The binder covered a mixed surface on Protein Syd from Alteromonadaceae, where a helical face lies beside hydrophobic strand residues and loops bearing acidic side chains. It was a nanobody (VHH) of 125 residues, and it reached this surface mainly through its CDR2 and CDR3 loops.

Target sequence: MENIVQQSLHKLMRDLQQAAASHPALMTTEFEAELASPCYVGNASQGEPCTWQPVPMEGEYTFANIENALHITLNEQFCKFFTTYWSFNLPVKAEQGNCELLQVCSEEDFERLQQNLIGHLLMKQRLKQPPTLFFGLTDEDDFILSVDNASGEVVLEQVGKLPTRCLAPDLATFIDGLTPAV

Starting nanobody sequence: EVQLVESGGGLVEAGGSLRLSCVASGLTLSRYASAWFRQVPGQEREFVSHISWKGDRTYYADSVKGRFTISRDNAKNAMYLQMNELKPDDTAVYYCAAGSGDIFVAFVAEFYDFWGQGTQVTVSS

Modelled complex:
Amino acid sequence: MENIVQQSLHKLMRDLQQAAASHPALMTTEFEAELASPCYVGNASQGEPCTWQPVPMEGEYTFANIENALHITLNEQFCKFFTTYWSFNLPVKAEQGNCELLQVCSEEDFERLQQNLIGHLLMKQRLKQPPTLFFGLTDEDDFILSVDNASGEVVLEQVGKLPTRCLAPDLATFIDGLTPAV
Amino acid sequence: EVQLVESGGGLVEAGGSLRLSCVASGLTLSRYASAWFRQVPGQEREFVSHISWKGDRTYYADSVKGRFTISRDNAKNAMYLQMNELKPDDTAVYYCAAGSGDIFVAFVAEFYDFWGQGTQVTVSS
């Protein structure tokens, strides 16, 4: 059964693809052969612009290694958000301004996400702060978007500090309010 | 062998400027996040600044925001820290670092795998 956050993400992907017809930069990124991303479309030379598309993530990708290592259960919407597609980051507009949703474009990128998430969670433990699960970047370089792991709420967080605002009751609801950043 | 080599440290009067350089060999900086940290003897290393592996996002400690600028030159495989309006409190050994530590762990020294030897910056009053 598909999680509601995946339905929200499918709609956002369709909206981005539709908007890219008149705003191709939304789905254009620099070609990097070493990434080995399935998302690249067509032929491109190293370092040149390349069109990309999201690709359904097939196979068994989970965060079980993190959950076991840290003795924590990660929010399900967060886990499904990162394991539904291979994709480059999503340029979007929220009510509060432009932001960028993280995605993973390759297996190496998924490993990098996990390393950074482990580091973030270990730092939260050292600081005696409740665990948060980052999923996006804002217009302000040191402000990020996270899921509060206990409540499932989407929060605005400054790196290294406690979250300051609740932006949505869950990740699916937050995504439903987004539009392409045209 | 991976090496990060800092240069540009020294003695400067308060209000002055210095530009630190860090040249990498044995790794390609554009594949890593890059950072500067500093340390005063007897204290933990303090985060100064970070530039993402794509080079499109920069982050600064509050104490240096507006005065310091991190940059990277991929053709030279080098990173830089432009330090303006220097204060005595900026006195420290400055280290360049590279690793997989993106913004989410940018402030955490142990998530940077490669470090320079450090360069002393001394700001006189």
């Amino acid at each position: 059964m598909e999680n509601i956050v995946q339905q929200s993400l499918h709609k956002l992907m369709r909206d981005l693809q539709q908007a890219a017809a008149s705003h191709p930069a939304l789905m254009t990124t620099e070609f990097e052969a070493e990434l080995a991303s399935p998302c690249y479309v067509g032929n491109a030379s190293q370092g040149e612009p390349c069109t990309w598309q999201p690709v359904p993530m097939e196979g068994e990708y989970t965060f079980a290694n993190i959950e076991n290592a840290l003795h924590i259960t990660l929010n399900e919407q967060f886990c499904k958000f990162f394991t539904t597609y291979w994709s480059f980051n999503l340029p979007v507009k929220a009510e509060q301004g432009n932001c960028e949703l993280l995605q993973v474009c390759s297996e190496e990128d998924f490993e990098r996400l996990q390393q950074n998430l482990i580091g973030h969670l270990l730092m939260k433990q050292r600081l005696k702060q409740p665990p948060t699960l980052f999923f996006g970047l804002t217009d302000e370089d040191d402000f990020i978007l996270s899921v509060d792991n206990a409540s499932g709420e989407v929060v605005l967080e400054q790196v290294g500090k406690l979250p300051t605002r609740c932006l949505a009751p869950d990740l699916a609801t937050f995504i439903d309010g987004l539009t392409p950043a045209v | 062998e991976v090496q990060l080599v800092e240069s540009g440290g020294g003695l400067v009067e308060a209000g002055g400027s210095l530009r630190l350089s860090c040249v990498a060999s044995g790794l390609t900086l554009s594949r890593y996040a890059s950072a500067w940290f500093r340390q005063v003897p007897g204290q933990e290393r303090e985060f100064v600044s970070h530039i993402s592996w794509k080079g499109d996002r920069t982050y600064y400690a509050d104490s240096v925001k507006g005065r310091f600028t991190i940059s990277r030159d991929n053709a030279k495989n080098a990173m830089y820290l432009q330090m303006n309006e220097l204060k005595p409190d900026d006195t420290a050994v400055y280290y360049c670092a590279a690793g997989s530590g993106d913004i989410f762990v940018a402030f955490v020294a142990e998530f940077y795998d490669f470090w320079g030897q450090g360069t002393q910056v001394t700001v006189s009053s």

Residues are numbered sequentially along each chain rather than by an antibody scheme, and every substitution was in the binder. All structures and effects on binding were computed by a predictive model, and none was measured. Each design was built on the current lead, initially the starting nanobody, and compared with it.

## Design 1: F107Y

With F107Y, the binder was predicted to grip the target about as tightly as the starting nanobody did. In CDR3, F107 had rested against the target's V159, and tyrosine kept that contact while extending to G160. The added hydroxyl brought no evident benefit, and the substitution was not kept.

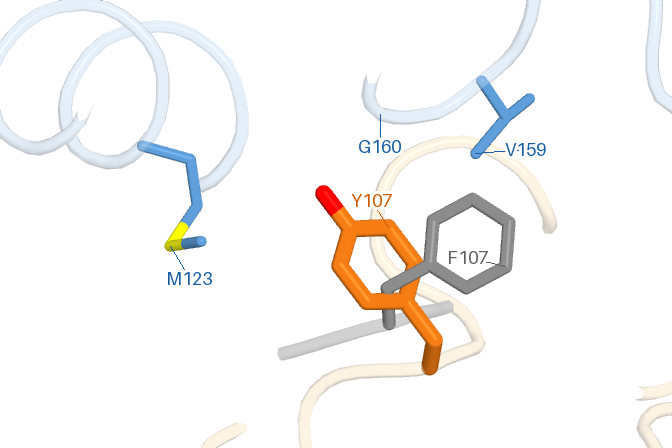
F107Y beside target M123, V159 and G160, with the old side chain in gray, the new one in orange and target residues in blue. Here and below, any dashes link polar atoms that lie close in one sampled model; only those that persist from model to model count as bonds in the text.

## Design 2: I103D

Once I103D was introduced, the predicted interaction weakened. I103, in CDR3, had only grazed the target's L137, D141 and V159. The variant could not be placed with confidence, so its contacts were uncertain, but a carboxylate would plausibly be unwelcome among hydrophobic residues and an aspartate. Isoleucine was retained.

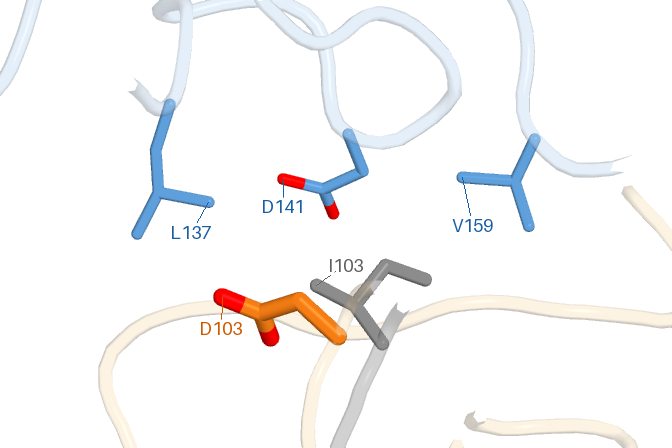
I103D with target L137, D141 and V159.

## Design 3: R31Y

The R31Y variant's modelled grip was no tighter or looser than before. The CDR1 arginine had formed a salt bridge with target E34, whereas tyrosine merely brushed E32, E34 and R112. That bridge therefore appeared dispensable, although the lead kept R31.

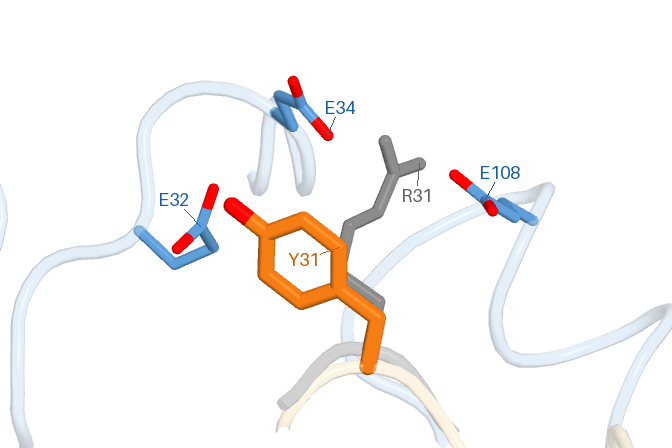
R31Y with target E32, E34 and E108.

## Design 4: F104Y

F104Y was expected to leave the complex about as stable as before. In CDR3, F104 lay against a hydrophobic patch formed by the target's L102, F134, L137 and I144. Tyrosine preserved this packing and reached N116, but the backbone hydrogen bond to H120 was no longer seen. The lead was unchanged.

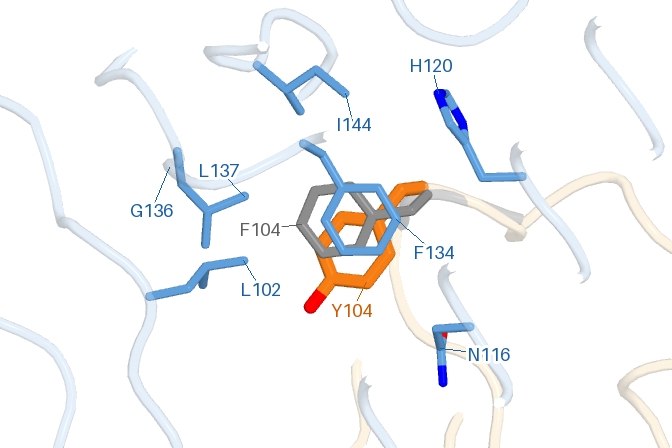
F104Y among target L102, N116, H120, F134, L137 and I144.

## Design 5: I103Y

Carrying I103Y, the binder was predicted to hold the target about as firmly as the current lead. Unlike the loosely engaged isoleucine, tyrosine settled against target L102, F134 and L137, but the binder's F104 lost L102 and L137. The neighbours seemed to trade places on one patch. Despite new contacts from binder S30, R31 and K54, the design was set aside.

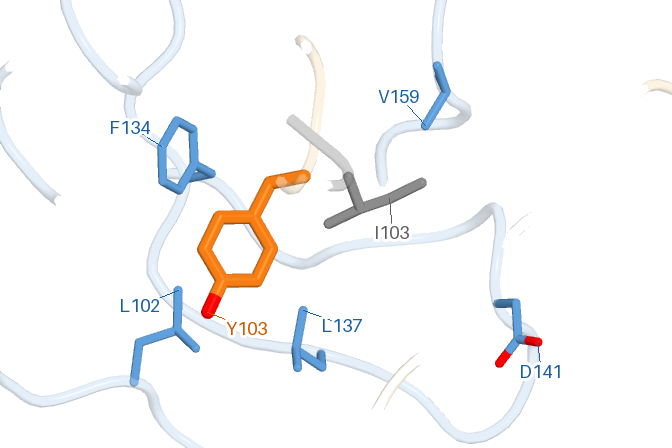
I103Y with target L102, F134, L137, D141 and V159.

## Design 6: S100T

After S100T, the computed interaction persisted essentially unaltered. Both residues at this CDR3 position hydrogen-bonded to target N116 through their backbone, which an extra side-chain methyl group need not disturb. Serine stayed.

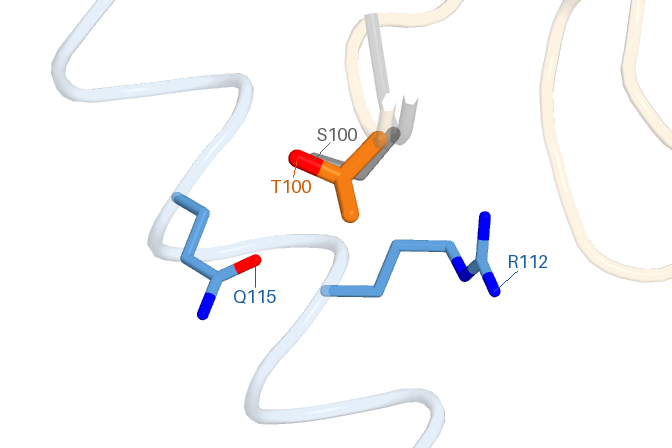
S100T near target R112 and Q115.

## Design 7: Y59L+F111R

The Y59L+F111R variant's predicted grip was tighter than before. In CDR2, Y59 had lain against target D141 and D142, while leucine lay against D142 and the hydrophobic V159. In CDR3, F111 had contacted G119, whereas arginine packed along Q115 and hydrogen-bonded to Q115 and N116, a natural match for these exposed amides. The binder's D102 lost its backbone hydrogen bond to N116.

This comparison could not divide the credit between the substitutions. Both were carried forward in the new lead.

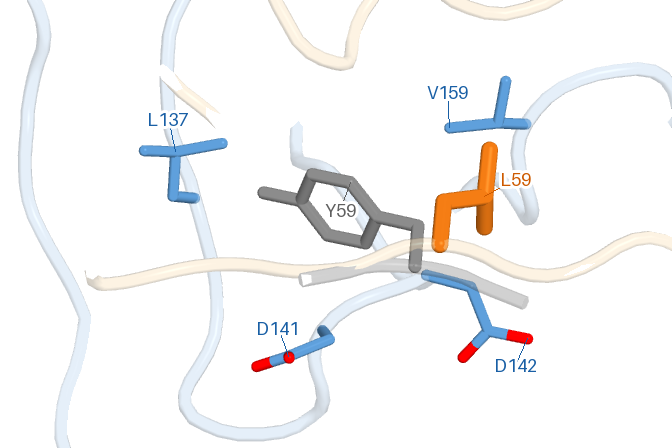
Y59L with target L137, D141, D142 and V159.

## Design 8: F104M

F104M was expected to strengthen the complex. Phenylalanine had spread across target L102, F134, G136, L137 and I144, yet methionine packed steadily only against F134, so the contacts did not explain the gain. A flexible hydrophobic side chain may have fitted with less strain than a rigid ring. This design became the current lead.

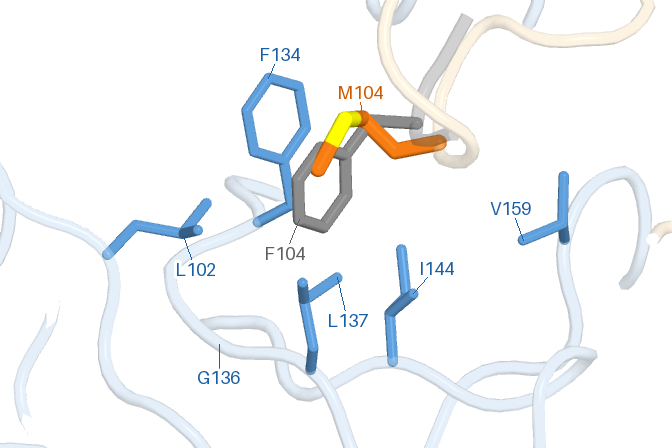
F104M among target L102, F134, G136, L137, I144 and V159.

## Design 9: D56P

With D56P, the binder was predicted to grip more loosely than the current lead. The CDR2 aspartate had scarcely reached target D141, and proline made no lasting contact. Elsewhere, binder W53 came against target R112, while binder D102 lost its salt bridge to R112 and its hydrogen bond to N116. Proline's constrained backbone may have shifted the loops, and it was not adopted.

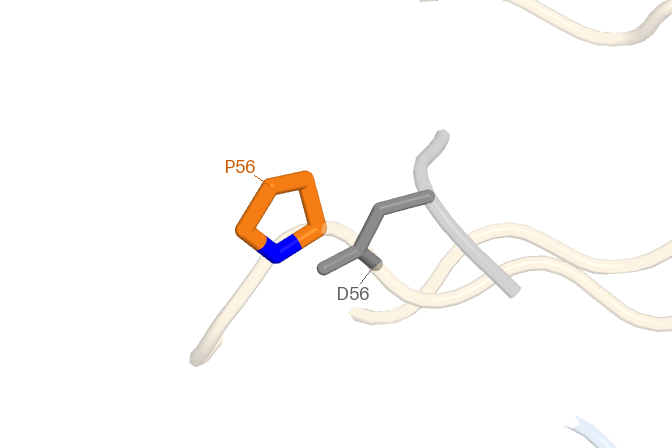
D56P, with no target residue close enough to be drawn.

## Design 10: T58R

Introducing T58R left the modelled interaction much as it was. The CDR2 threonine had hydrogen-bonded to target D141 through both backbone and side chain. Arginine kept the backbone bond and formed no salt bridge, suggesting that the main chain mattered more here. T58 remained.

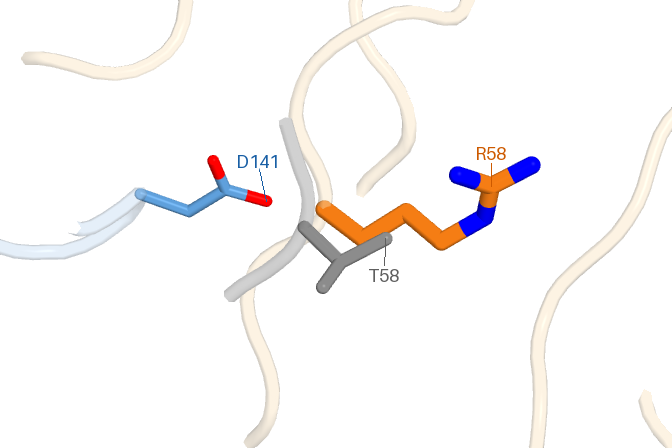
T58R beside target D141.

## Design 11: F107G

The F107G variant's computed grip was neither tighter nor looser than before. In the current lead, F107 touched target M123, L127, V159 and G160, and glycine gave up all of this. The contacts did not account for such tolerance, which suggested that the ring contributed little net binding in the model. The lead was unchanged.

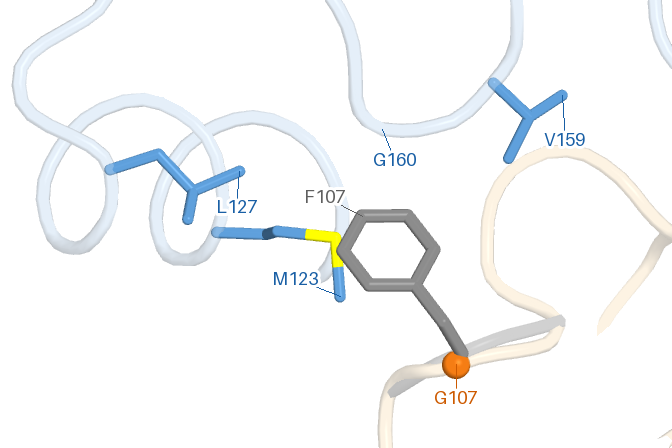
F107G with target M123, L127, V159 and G160.

## Design 12: L59R

L59R was expected to weaken the complex severely. Leucine had packed against target D142 and V159, and arginine kept V159 while forming a salt bridge with D142. However, the binder lost the packing of R57 against target D141, the backbone bond from T58 to D141 and the salt bridge from D62 to K161. New contacts from binder R31 to target E34, E108 and R112 pointed to a shifted pose. One attractive charge pair had apparently come at the expense of the surrounding network, and leucine was kept.

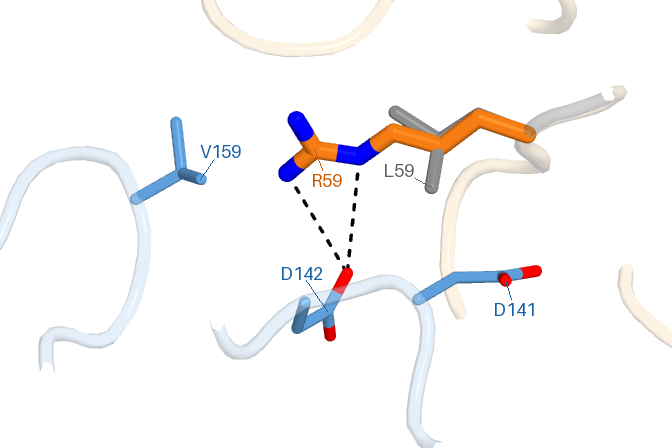
L59R near target D141, D142 and V159, with the old binder laid onto the new pose.

## Design 13: S100N+I103L

With S100N+I103L, the binder was predicted to hold the target less firmly than the current lead. Asparagine, like serine in this lead, made only glancing contacts around target R112 and N116. Position 103 moved from target D141 to L102 and F134, and binder M104 gained H120, I144 and E157. Meanwhile, binder D102 lost its bonds to R112 and N116, which may have outweighed the added packing. Neither substitution could be blamed individually, and both were dropped.

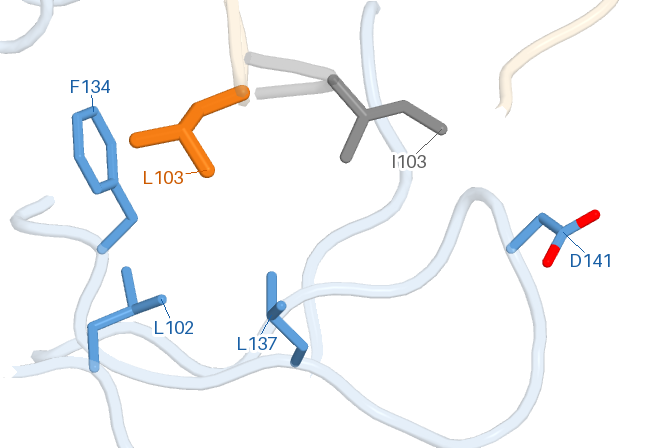
I103L with target L102, F134, L137 and D141.

## Design 14: F107Y

Once F107Y was introduced into the current lead, the predicted interaction strengthened. Tyrosine retained target M123, V159 and G160 but not L127. Binder R111 gained packing against N116, while binder D102 lost its hydrogen bond to that residue.

No hydrogen bond from the hydroxyl explained the gain. Because the same substitution had been neutral in the starting nanobody, its value seemed to depend on the intervening changes. It was carried forward.

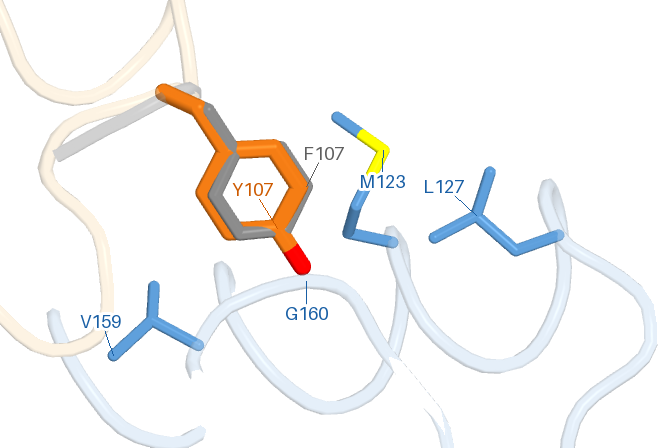
F107Y with target M123, L127, V159 and G160.

## Design 15: L59I+M104T

The L59I+M104T variant's predicted grip was far looser than before. Position 59 still met target D142 and V159, and position 104 still met F134 and, as in this lead, I144. Only the backbone hydrogen bond from binder S100 to target R112 disappeared, so the contacts explained little of the loss. Both new residues branch close to the backbone, and threonine is shorter and more polar than methionine, so either might have fitted poorly. Neither was kept.

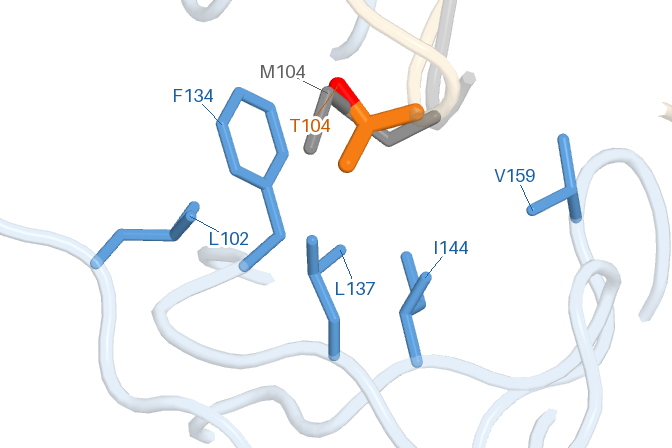
M104T among target L102, F134, L137, I144 and V159.

## Design 16: L59Y

L59Y was expected to weaken the complex. The restored tyrosine kept leucine's contacts with target D142 and V159 and added a hydrogen bond to the V159 backbone. However, binder S100 lost its bond to R112, and binder R111 its packing against N116. This single reversion supported a contribution from leucine itself, perhaps because a larger residue unsettled the fit elsewhere. L59 stayed.

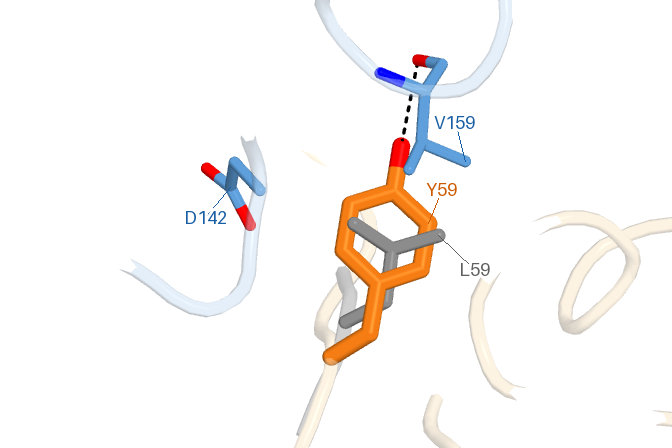
L59Y beside target D142 and V159.

## Design 17: W53R

With W53R, the binder was predicted to grip the target more tightly than the current lead did. The CDR2 tryptophan had made no persistent contact, whereas arginine formed a salt bridge with target E32. A long, positive side chain probably helped by reaching an available acidic partner without costing other contacts. This design became the lead.

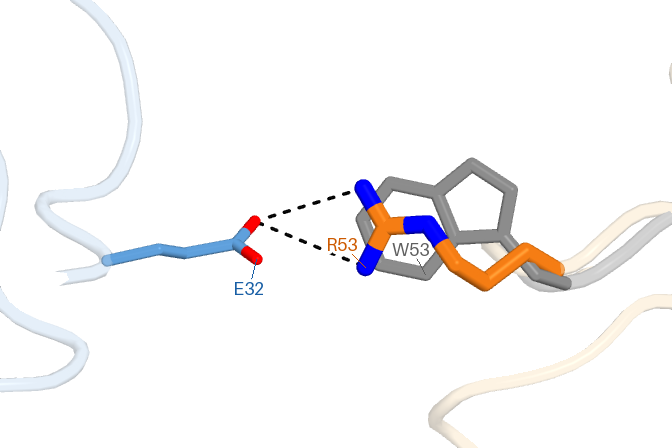
W53R beside target E32.

## Design 18: L59Y+M104F

Once L59Y+M104F was introduced, the modelled interaction weakened. Tyrosine again added a hydrogen bond to the backbone of target V159, and phenylalanine extended beyond F134 and I144 to L102, G136 and L137. Binder D102 regained its bond to N116, but binder R57 lost a salt bridge to target E100, and I103 lost its packing against D141. The result agreed with the earlier single substitutions at both positions, though it did not separate their effects. The pair was not adopted.

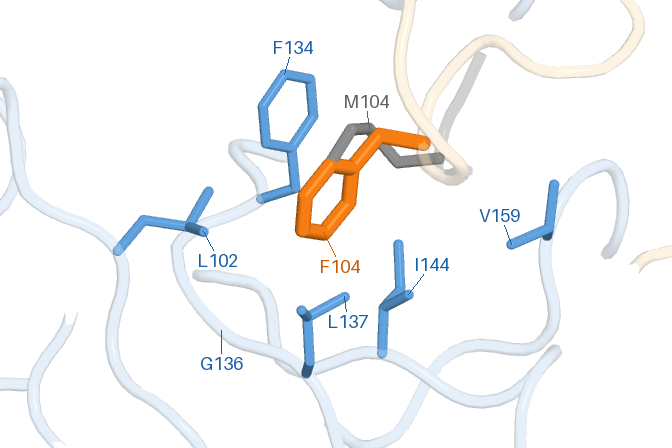
M104F among target L102, F134, G136, L137, I144 and V159.

## The final design and the target's preferences

The best design overall was design 17, which differed from the start by W53R+Y59L+F104M+F107Y+F111R. Its interface was modelled with confidence, and it was predicted to bind far better than the starting nanobody.

Final nanobody sequence: EVQLVESGGGLVEAGGSLRLSCVASGLTLSRYASAWFRQVPGQEREFVSHISRKGDRTLYADSVKGRFTISRDNAKNAMYLQMNELKPDDTAVYYCAAGSGDIMVAYVAERYDFWGQGTQVTVSS

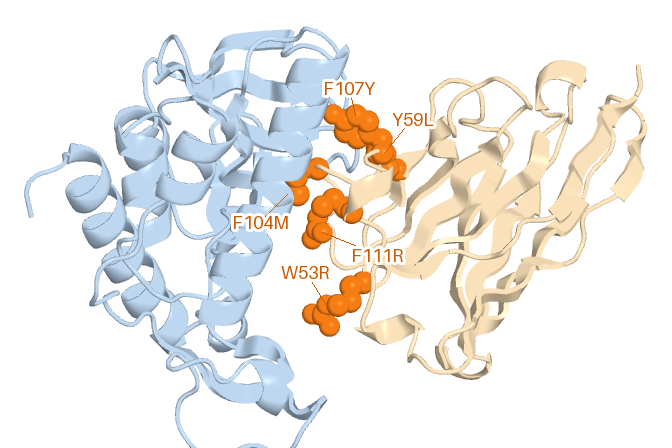
The final complex, with the target in pale blue, the binder in pale orange and side chains that differ from the start as orange spheres.

The predictions favored moderately sized hydrophobic residues at two binder positions: leucine at 59, against target D142 and V159, and methionine at 104, against F134 and I144. They also favored arginine at 53, opposite target E32, and tyrosine at 107, against M123, V159 and G160, though the latter helped only in the later background. Arginine at 111 suited target Q115 and N116 but was never tested alone.

Around these positions lay a polar network. Binder R57 paired with target E100 and D141, D62 with K161, K65 with D142, D102 with R112 and E110 with R126. These binder residues were never substituted, but several weaker predictions coincided with lost contacts from R57, D62 or D102. Binder positions 31, 58 and 100 tolerated the single substitutions tried.

The predictions disfavored arginine or tyrosine at 59, proline at 56, the pairs L59I+M104T and S100N+I103L, and, less certainly, aspartate at 103. Extra contacts were a poor guide, and the model generally favored side chains that fitted their own site while leaving the surrounding network largely intact.